Biochemist: The target is a lipoyl-binding domain-containing protein from unclassified candidate division Zixibacteria.

Its sequence: MKYLVKIRDKEFEVEIREKNSQLWVKLNGQEYPARLLEATVPRYSFMLGNTVLELDAEKSGSGQEVIWKGRKYNAQVEDKRLAEIERTSPASKPTVKELKSPLPGVVVKIEVKEKQEVETGQGIVILEAMKMENEIKSPFAGKISRILVREKQTVEKDQPLVIFA

The starting minibinder: DDELLDAAIALLAIFQAMMDRYRRRAERGEVSSPPDDPEMREILDFYELLVGGDDERARRRIEELFEQGWSPERILRAVAREQ

This is the structural model for those sequences.
């Protein structure tokens, strides 16, 4: 697997692969066995080759800031492999999309039918919770594949209500 | 400056990017159940290699913590501490 990683002002092509149940990282033509020894946020201890490296890290914006021996390193993944996975792999295949109940309640009305096209913000289900009706709206445009609940059914928080195609 | 340091920083950045991408998909409701989600499976495989062993208990524990709504960072800390 190949990644493009920017560290400060330098870009690296980083290749990661398995060999003999060991993770190997390749950078600048050199290949190192790598292992995580400890992760106690914000501290991470890695072994690369025969060297232990202790790094402090926190997420910073769209990347992260790494501190090693008092020096700061900005790191960002320019995500060719993750983008490629999104286009050509199971991650780009239809992931089962579902609408889950945001709170416990009772289904009062189902506003859609199976095979129906819906738009973002279109009402899907009306729930009664705490003596109030709550209209649960679609978070995206799509087509209803299955309706998993019935009117007068009690649902729990995060219980799936419908599946999209 | 050290190539080893750059490699360590790169590994950490890559793992965090994988976790962040999964989290964003999960927030949009675009993920499968954790054992079946291909991106989660890749994260678990990467983590297993990174800690240097086939630890089926750690894999199951990670999946359970995701189901319980734990953030990827919190899960990593919990499982690493159990090693």
């Amino acid at each position: 697997m190949k990644y493009l990683v920017k560290i400060r002002d330098k870009e690296f092509e980083v290749e990661i692969r398995e060999k003999n149940s060991q993770l190997w990282v390749k950078l600048n033509g050199q290949e190192y066995p790598a292992r995580l020894l400890e992760a106690t946020v914000p501290r991470y201890s890695f072994m690369l080759g025969n060297t232990v490296l202790e790094l402090d890290a926190e997420k910073s914006g769209s990347g992260q800031e790494v501190i090693w021996k008092g020096r700061k390193y900005n790191a960002q993944v320019e995500d060719k492999r993750l983008a490629e996975i999104e286009r050509t792999s199971p991650a780009s295949k239809p992931t089962v999309k579902e609408l889950k109940s945001p709170l416990p309640g009772v289904v009062v009305k189902i506003e859609v039918k199976e095979k129906q096209e819906v738009e973002t913000g279109q009402g899907i289900v009306i729930l009664e919770a705490m003596k109030m009706e709550n209209e649960i709206k679609s978070p995206f445009a799509g087509k209803i594949s299955r309706i998993l609940v019935r009117e007068k059914q009690t649902v729990e928080k995060d219980q799936p209500l419908v599946i999209f195609a | 400056d050290d190539e080893l340091l750059d490699a360590a920083i790169a590994l950490l950045a890559i793992f965090q990017a994988m976790m962040d991408r999964y989290r964003r998909r999960a927030e949009r409701g675009e993920v499968s159940s954790p054992p079946d989600d291909p991106e989660m499976r890749e994260i678990l495989d990467f983590y297993e290699l990174l800690v240097g062993g086939d630890d089926e208990r750690a894999r199951r524990r990670i999946e359970e913590l995701f189901e319980q709504g734990w953030s990827p960072e919190r899960i990593l800390r919990a499982v690493a501490r159990e090693q």

Structural biologist: Every structure and binding effect we discuss is predicted by computation, not measured.

Biochemist: What do Leu4Asp, Ala13Ser and Leu50Gly do to the binder?

Structural biologist: Predicted affinity falls sharply, so the starting design remains the current lead. Leu4, in helix 1, rests against target Tyr32, Leu48 and Thr51, while Leu50, in helix 2, meets target Leu23, Leu36 and Phe46. Ala13 only grazes the target. The mutant cannot be placed reliably, plausibly because one hydrophobic anchor becomes charged and another loses its side chain.

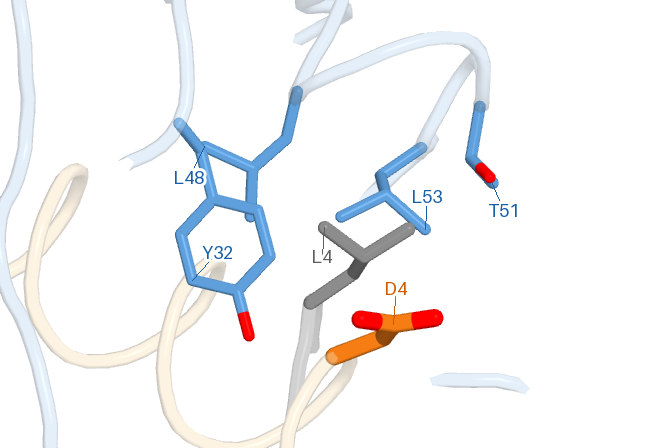
Leu4Asp near target Tyr32, Leu48, Thr51 and Leu53, with the old side chain gray, the new one orange and target residues blue. Here and below, any dashes link polar atoms that lie close in one sampled model; the description keeps to bonds found in a majority of the models.

Biochemist: How about Asp6Val, Asp20Leu and Gly52Glu?

Structural biologist: The calculation strongly disfavors them and finds no dependable binding mode. In helix 1, Asp6 lies against target Phe12 and Leu27, and Asp20 forms a salt bridge with target Lys59, which leucine cannot do. Replacing Gly52 might also strain its loop, but these effects cannot be separated.

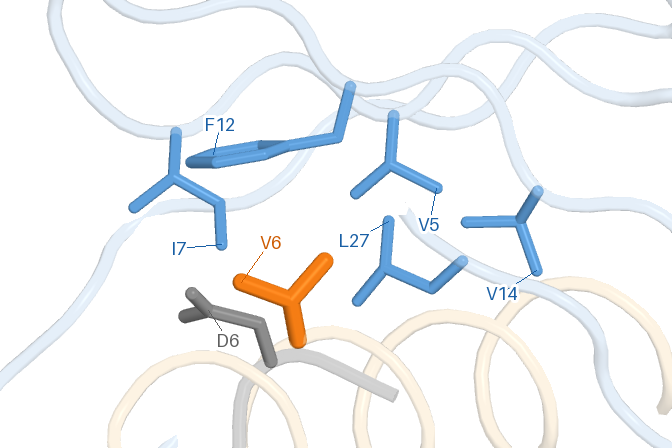
Asp6Val with target Val5, Ile7, Phe12, Val14 and Leu27.

Biochemist: And Leu12His, Glu39Asp and Arg77Ala?

Structural biologist: Predicted affinity rises, making this the current lead. In helix 1, His12 keeps leucine's contacts with target Tyr44, Phe46 and Ala57, gives up Leu55 and adds a hydrogen bond to Gln64. A polar ring may suit this partly aromatic, partly polar site. Binder residue 39 stays off the interface, and Ala77 in helix 4 loses most of arginine's contact with target Val41. His12 is a plausible contributor, though it is not tested alone.

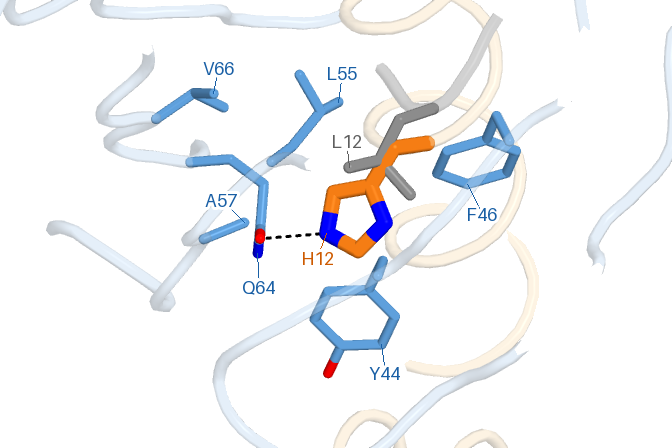
Leu12His among target Tyr44, Phe46, Leu55, Ala57, Gln64 and Val66.

Biochemist: On that background, what about Glu3Tyr, Ala8Leu and Pro38Tyr?

Structural biologist: They are predicted to be very damaging, leaving the binder's position uncertain. In helix 1, Glu3 hydrogen-bonds to target Tyr32, and Ala8 sits against target Leu48 and Leu53, where leucine may be too bulky. Pro38 makes no lasting target contact, so its replacement might act through the shape of helix 2.

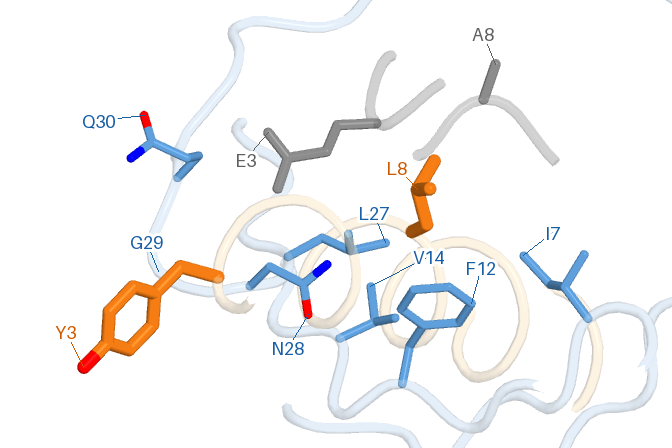
Ala8Leu and Glu3Tyr overlaid on the earlier pose, with target residues including Phe12, Leu27 and Asn28.

Biochemist: What happens with Leu5His, Phe46Tyr and Glu73Ile?

Structural biologist: This mutant comes out far behind in the prediction, without a trustworthy complex. Binder Leu5 normally nestles against target Leu53, Trp68 and Tyr73, and binder Phe46 against target Ile16 and Leu23. Both patches are hydrophobic, so burying a polar ring or an added hydroxyl could be costly. Glu73, in helix 4, touches target Val41 and may matter too.

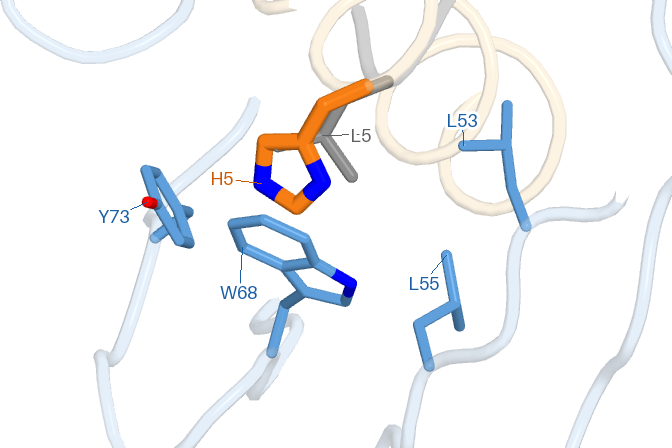
Leu5His beside target Leu53, Leu55, Trp68 and Tyr73.

Biochemist: How do Ile14Asp, Leu49Lys and Leu76Trp fare?

Structural biologist: The predicted effect is strongly negative, and no convincing arrangement emerges. Binder Ile14 covers target strand residues Tyr3, Val5, Val14 and Ile16, probably a poor place for a charge. Binder Leu49 meets target Glu18, Ser21 and Leu23, while Leu76 fits against target Leu36, Ala39 and Tyr44, where tryptophan might lack room.

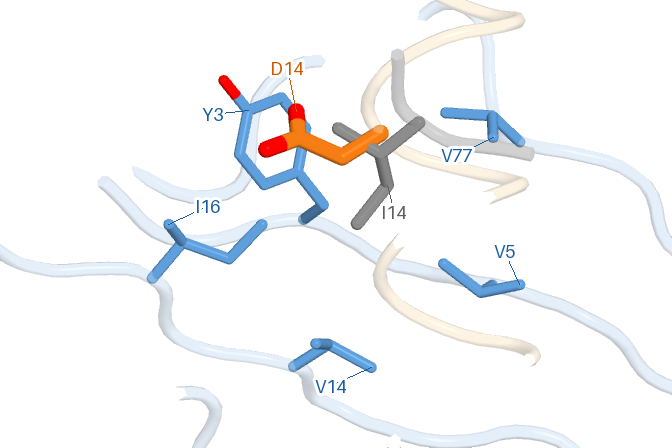
Ile14Asp overlaid on the earlier pose, with target Tyr3, Val5, Val14, Ile16 and Val77.

Biochemist: What about Asp1Gly with Leu4Val?

Structural biologist: Predicted affinity falls steeply, and the binder has no reliable placement. Its Asp1 makes no stable target contact, which points suspicion at Leu4. Valine is hydrophobic, but it is shorter and less suited to a helix, so it may fail to fill the patch at target Tyr32, Leu48 and Thr51. Aspartate shares those drawbacks.

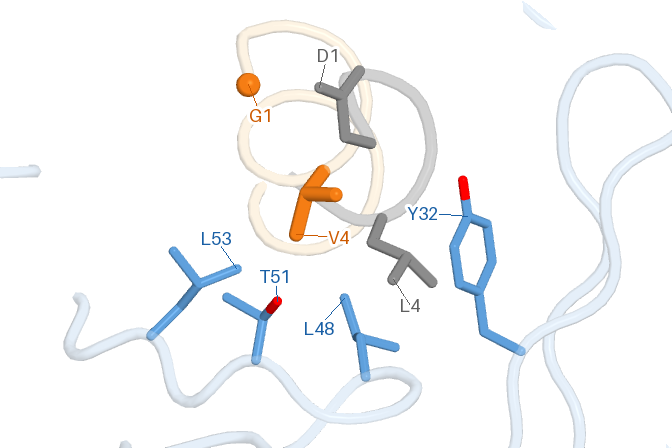
Leu4Val and Asp1Gly, with target Tyr32, Leu48, Thr51 and Leu53.

Biochemist: And Asp20Glu with Pro35Ala?

Structural biologist: The pair is favored by the calculation and joins the current lead. Glu20 preserves the salt bridge to target Lys59, perhaps with a more comfortable reach. Binder loop residue 35 stays clear of the target, while binder Glu73 gains a hydrogen bond to the backbone of that same lysine. Either change could be responsible.

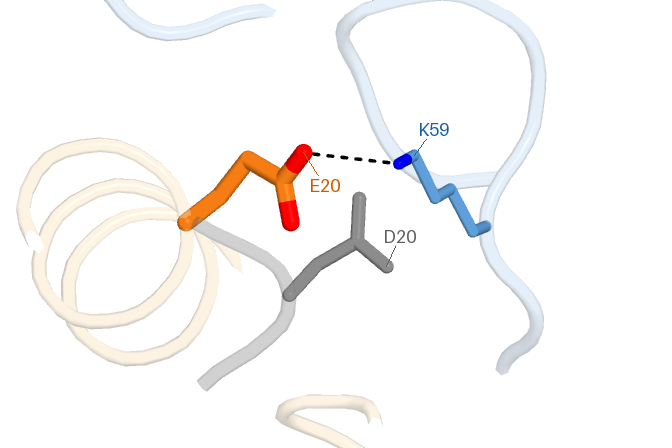
Asp20Glu beside target Lys59.

Biochemist: What follows from Glu3Asp, Glu48Gln and Val51Leu?

Structural biologist: They come out behind in the prediction. The shorter Asp3 hydrogen-bonds to target Asn28 instead of engaging Leu27 and Tyr32. In helix 2, Leu51 only brushes the target, whereas valine has a backbone hydrogen bond to target Arg35 and contact with Leu36. Binder residue 48 stays uninvolved, and Glu73 loses its new hydrogen bond. Some added packing along helix 1 apparently does not compensate.

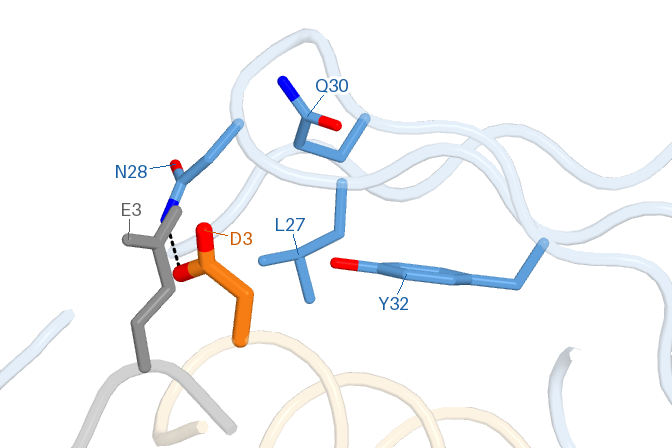
Glu3Asp with target Leu27, Asn28, Gln30 and Tyr32.

Biochemist: How does Asp2Pro with Asp45Arg compare?

Structural biologist: Predicted affinity falls, so the current lead stands. Arg45, in helix 2, makes a salt bridge to target Glu18 where aspartate has no partner. However, binder Glu3 and Glu42 lose hydrogen bonds to target Tyr32 and Tyr3, respectively. Binder position 2 has no lasting contact either way, though proline might alter the start of helix 1.

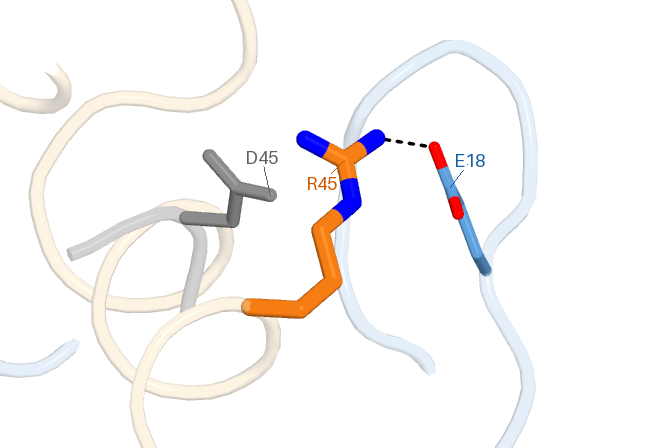
Asp45Arg beside target Glu18.

Biochemist: And Arg23Asn with Asp39Gln?

Structural biologist: The predicted effect is negative. Removing Arg23 from helix 1 should ease repulsion with target Lys59, and neither new side chain engages the target, so the local contacts do not explain this. Losses elsewhere, including binder Leu50's contact with target Phe46, may contribute.

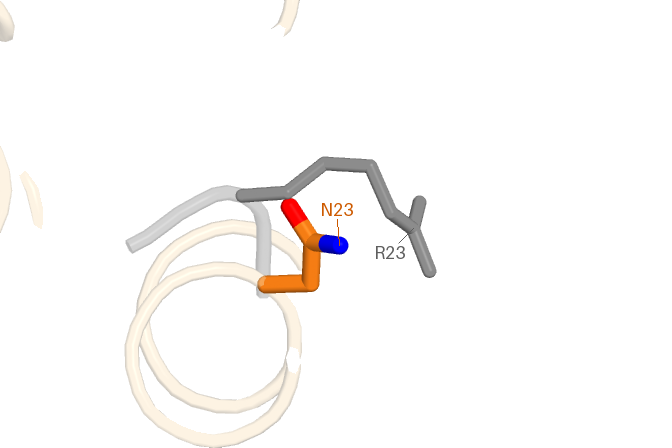
Arg23Asn, with the old binder overlaid on the new pose and no target residue near enough to draw.

Biochemist: What do Gln16Met, Asp45Arg and Ala80Arg give?

Structural biologist: They are predicted to be advantageous, and all enter the current lead. Met16, like glutamine, lies against target Gln64, and Arg45 again pairs with target Glu18. In helix 4, where alanine hardly reaches the target, Arg80 hydrogen-bonds to the backbone of target Leu37 and lies along Glu38 and Ala39. Since Arg45 also appears in a disfavored mutant, its salt bridge does not guarantee a gain. Binder Glu3 loses its bond to target Tyr32 here too, suggesting that bond is dispensable.

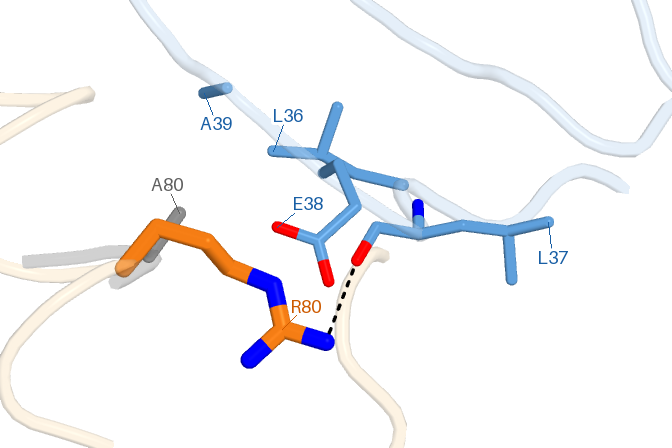
Ala80Arg with target Leu36, Leu37, Glu38 and Ala39, the old binder overlaid on the new pose.

Biochemist: How about Leu49Val, Val51Ile and Gln68Thr?

Structural biologist: That combination is disfavored by the calculation. Val49 retains target Glu18, Gln22 and Leu23 but loses Ser21. Binder residue 51 remains marginal, and residue 68 in helix 3 stays off the interface. Nearby, binder Phe46 and Leu50 lose contact with target Leu23 and Ala34, respectively, so helix 2 may sit less snugly.

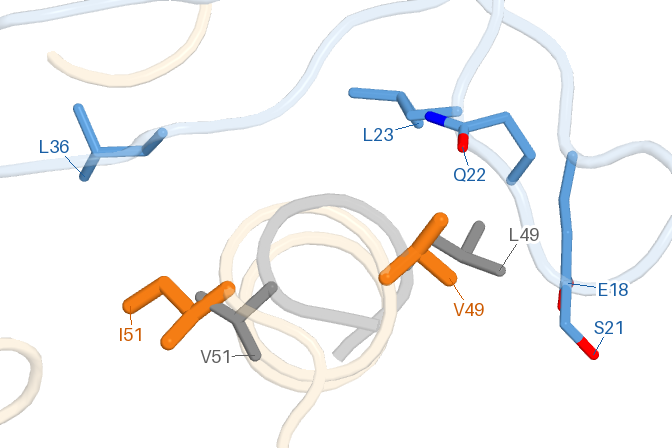
Leu49Val and Val51Ile with target Glu18, Ser21, Gln22, Leu23 and Leu36, the old binder overlaid on the new pose.

Biochemist: What is the effect of Asp6Glu and Gly53Leu?

Structural biologist: Predicted affinity falls a long way. Asp6 touches target Ile7, Phe12 and Leu27, but Glu6 keeps only Phe12. Together with the valine mutant, this suggests that aspartate's particular shape matters. Binder residue 53 has no persistent contact before or after, yet losing a flexible loop glycine could also be costly.

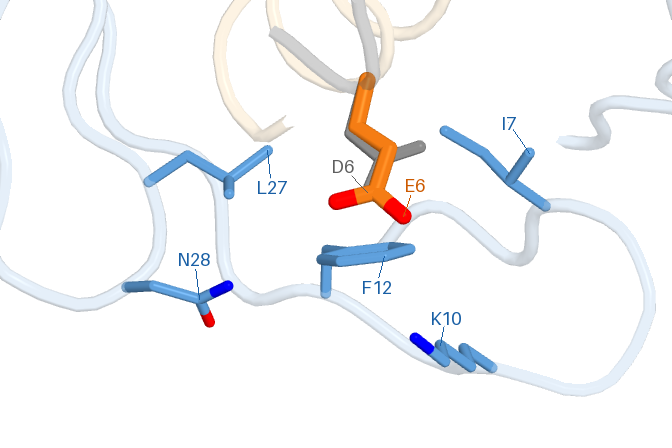
Asp6Glu among target Ile7, Lys10, Phe12, Leu27 and Asn28.

Biochemist: And Ala7Gly with Arg74Lys?

Structural biologist: They are predicted to be tolerated, about level with the current lead, and are not kept. Gly7 loses alanine's contact with target Tyr32, while binder Glu3 regains its hold there, possibly offsetting that and other losses along helix 1. In helix 4, either side chain at 74 merely skims target Val41.

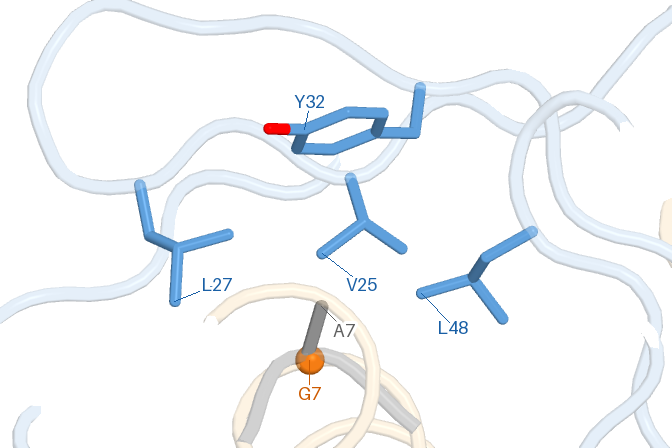
Ala7Gly with target Val25, Leu27, Tyr32 and Leu48.

Biochemist: What about Trp70Tyr with Arg74Tyr?

Structural biologist: Predicted affinity is essentially unchanged, and the current lead stays. Binder loop residue 70 remains out of contact. The binder shifts, with Tyr74 meeting target Lys137 and binder Arg21 resting against target Arg81 and Leu82, but these new contacts bring no clear advantage.

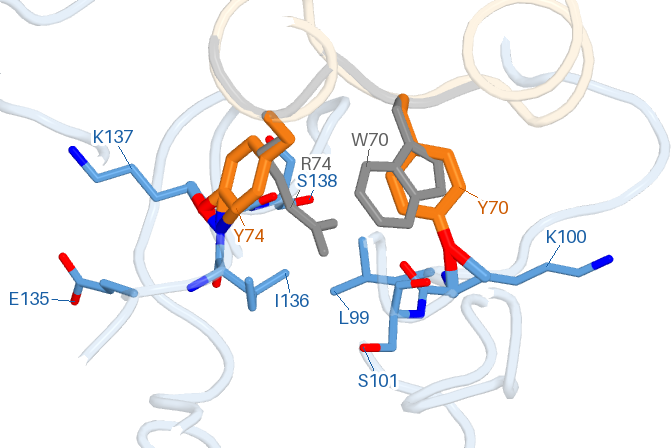
Arg74Tyr and Trp70Tyr with target residues including Lys137, the old binder overlaid on the new pose.

Biochemist: Which design is best overall?

Structural biologist: The one carrying Leu12His, Gln16Met, Asp20Glu, Pro35Ala, Glu39Asp, Asp45Arg, Arg77Ala and Ala80Arg. It comes out far ahead of the start in the prediction, with a confidently modelled interface.

Its sequence: DDELLDAAIALHAIFMAMMERYRRRAERGEVSSPADDPDMREILRFYELLVGGDDERARRRIEELFEQGWSPERILAAVRREQ

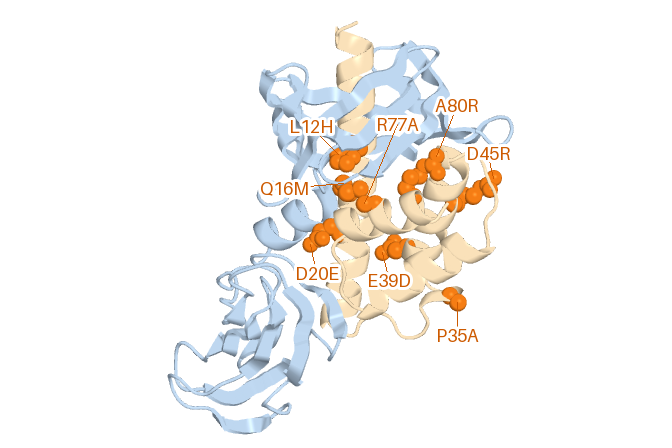
The final complex, with the target pale blue, the binder pale orange and side chains that differ from the start as orange spheres.

Biochemist: So what does this target want from a binder?

Structural biologist: The predictions favor a closely fitted hydrophobic face against the target's strands: binder Leu4, Leu5, Ile9, Leu11 and Ile14 in helix 1, with small Ala8 among them, supported by Phe46, Leu49 and Leu50 in helix 2 and Leu76 in helix 4. Around it, they favor a short Asp6 and polar side chains with partners: His12 for target Gln64, Glu20 for target Lys59, Arg45 for target Glu18 and Arg80 for the target's Leu37 backbone.

Because the changes come in groups, each individual preference is an inference. With that caution, the predictions argue against adding charge or polarity at binder positions 4, 5, 14 and 46, shortening the leucines at 4, 49 and 50, enlarging Ala8 or Leu76, and replacing Asp6 or the loop glycines at 52 and 53.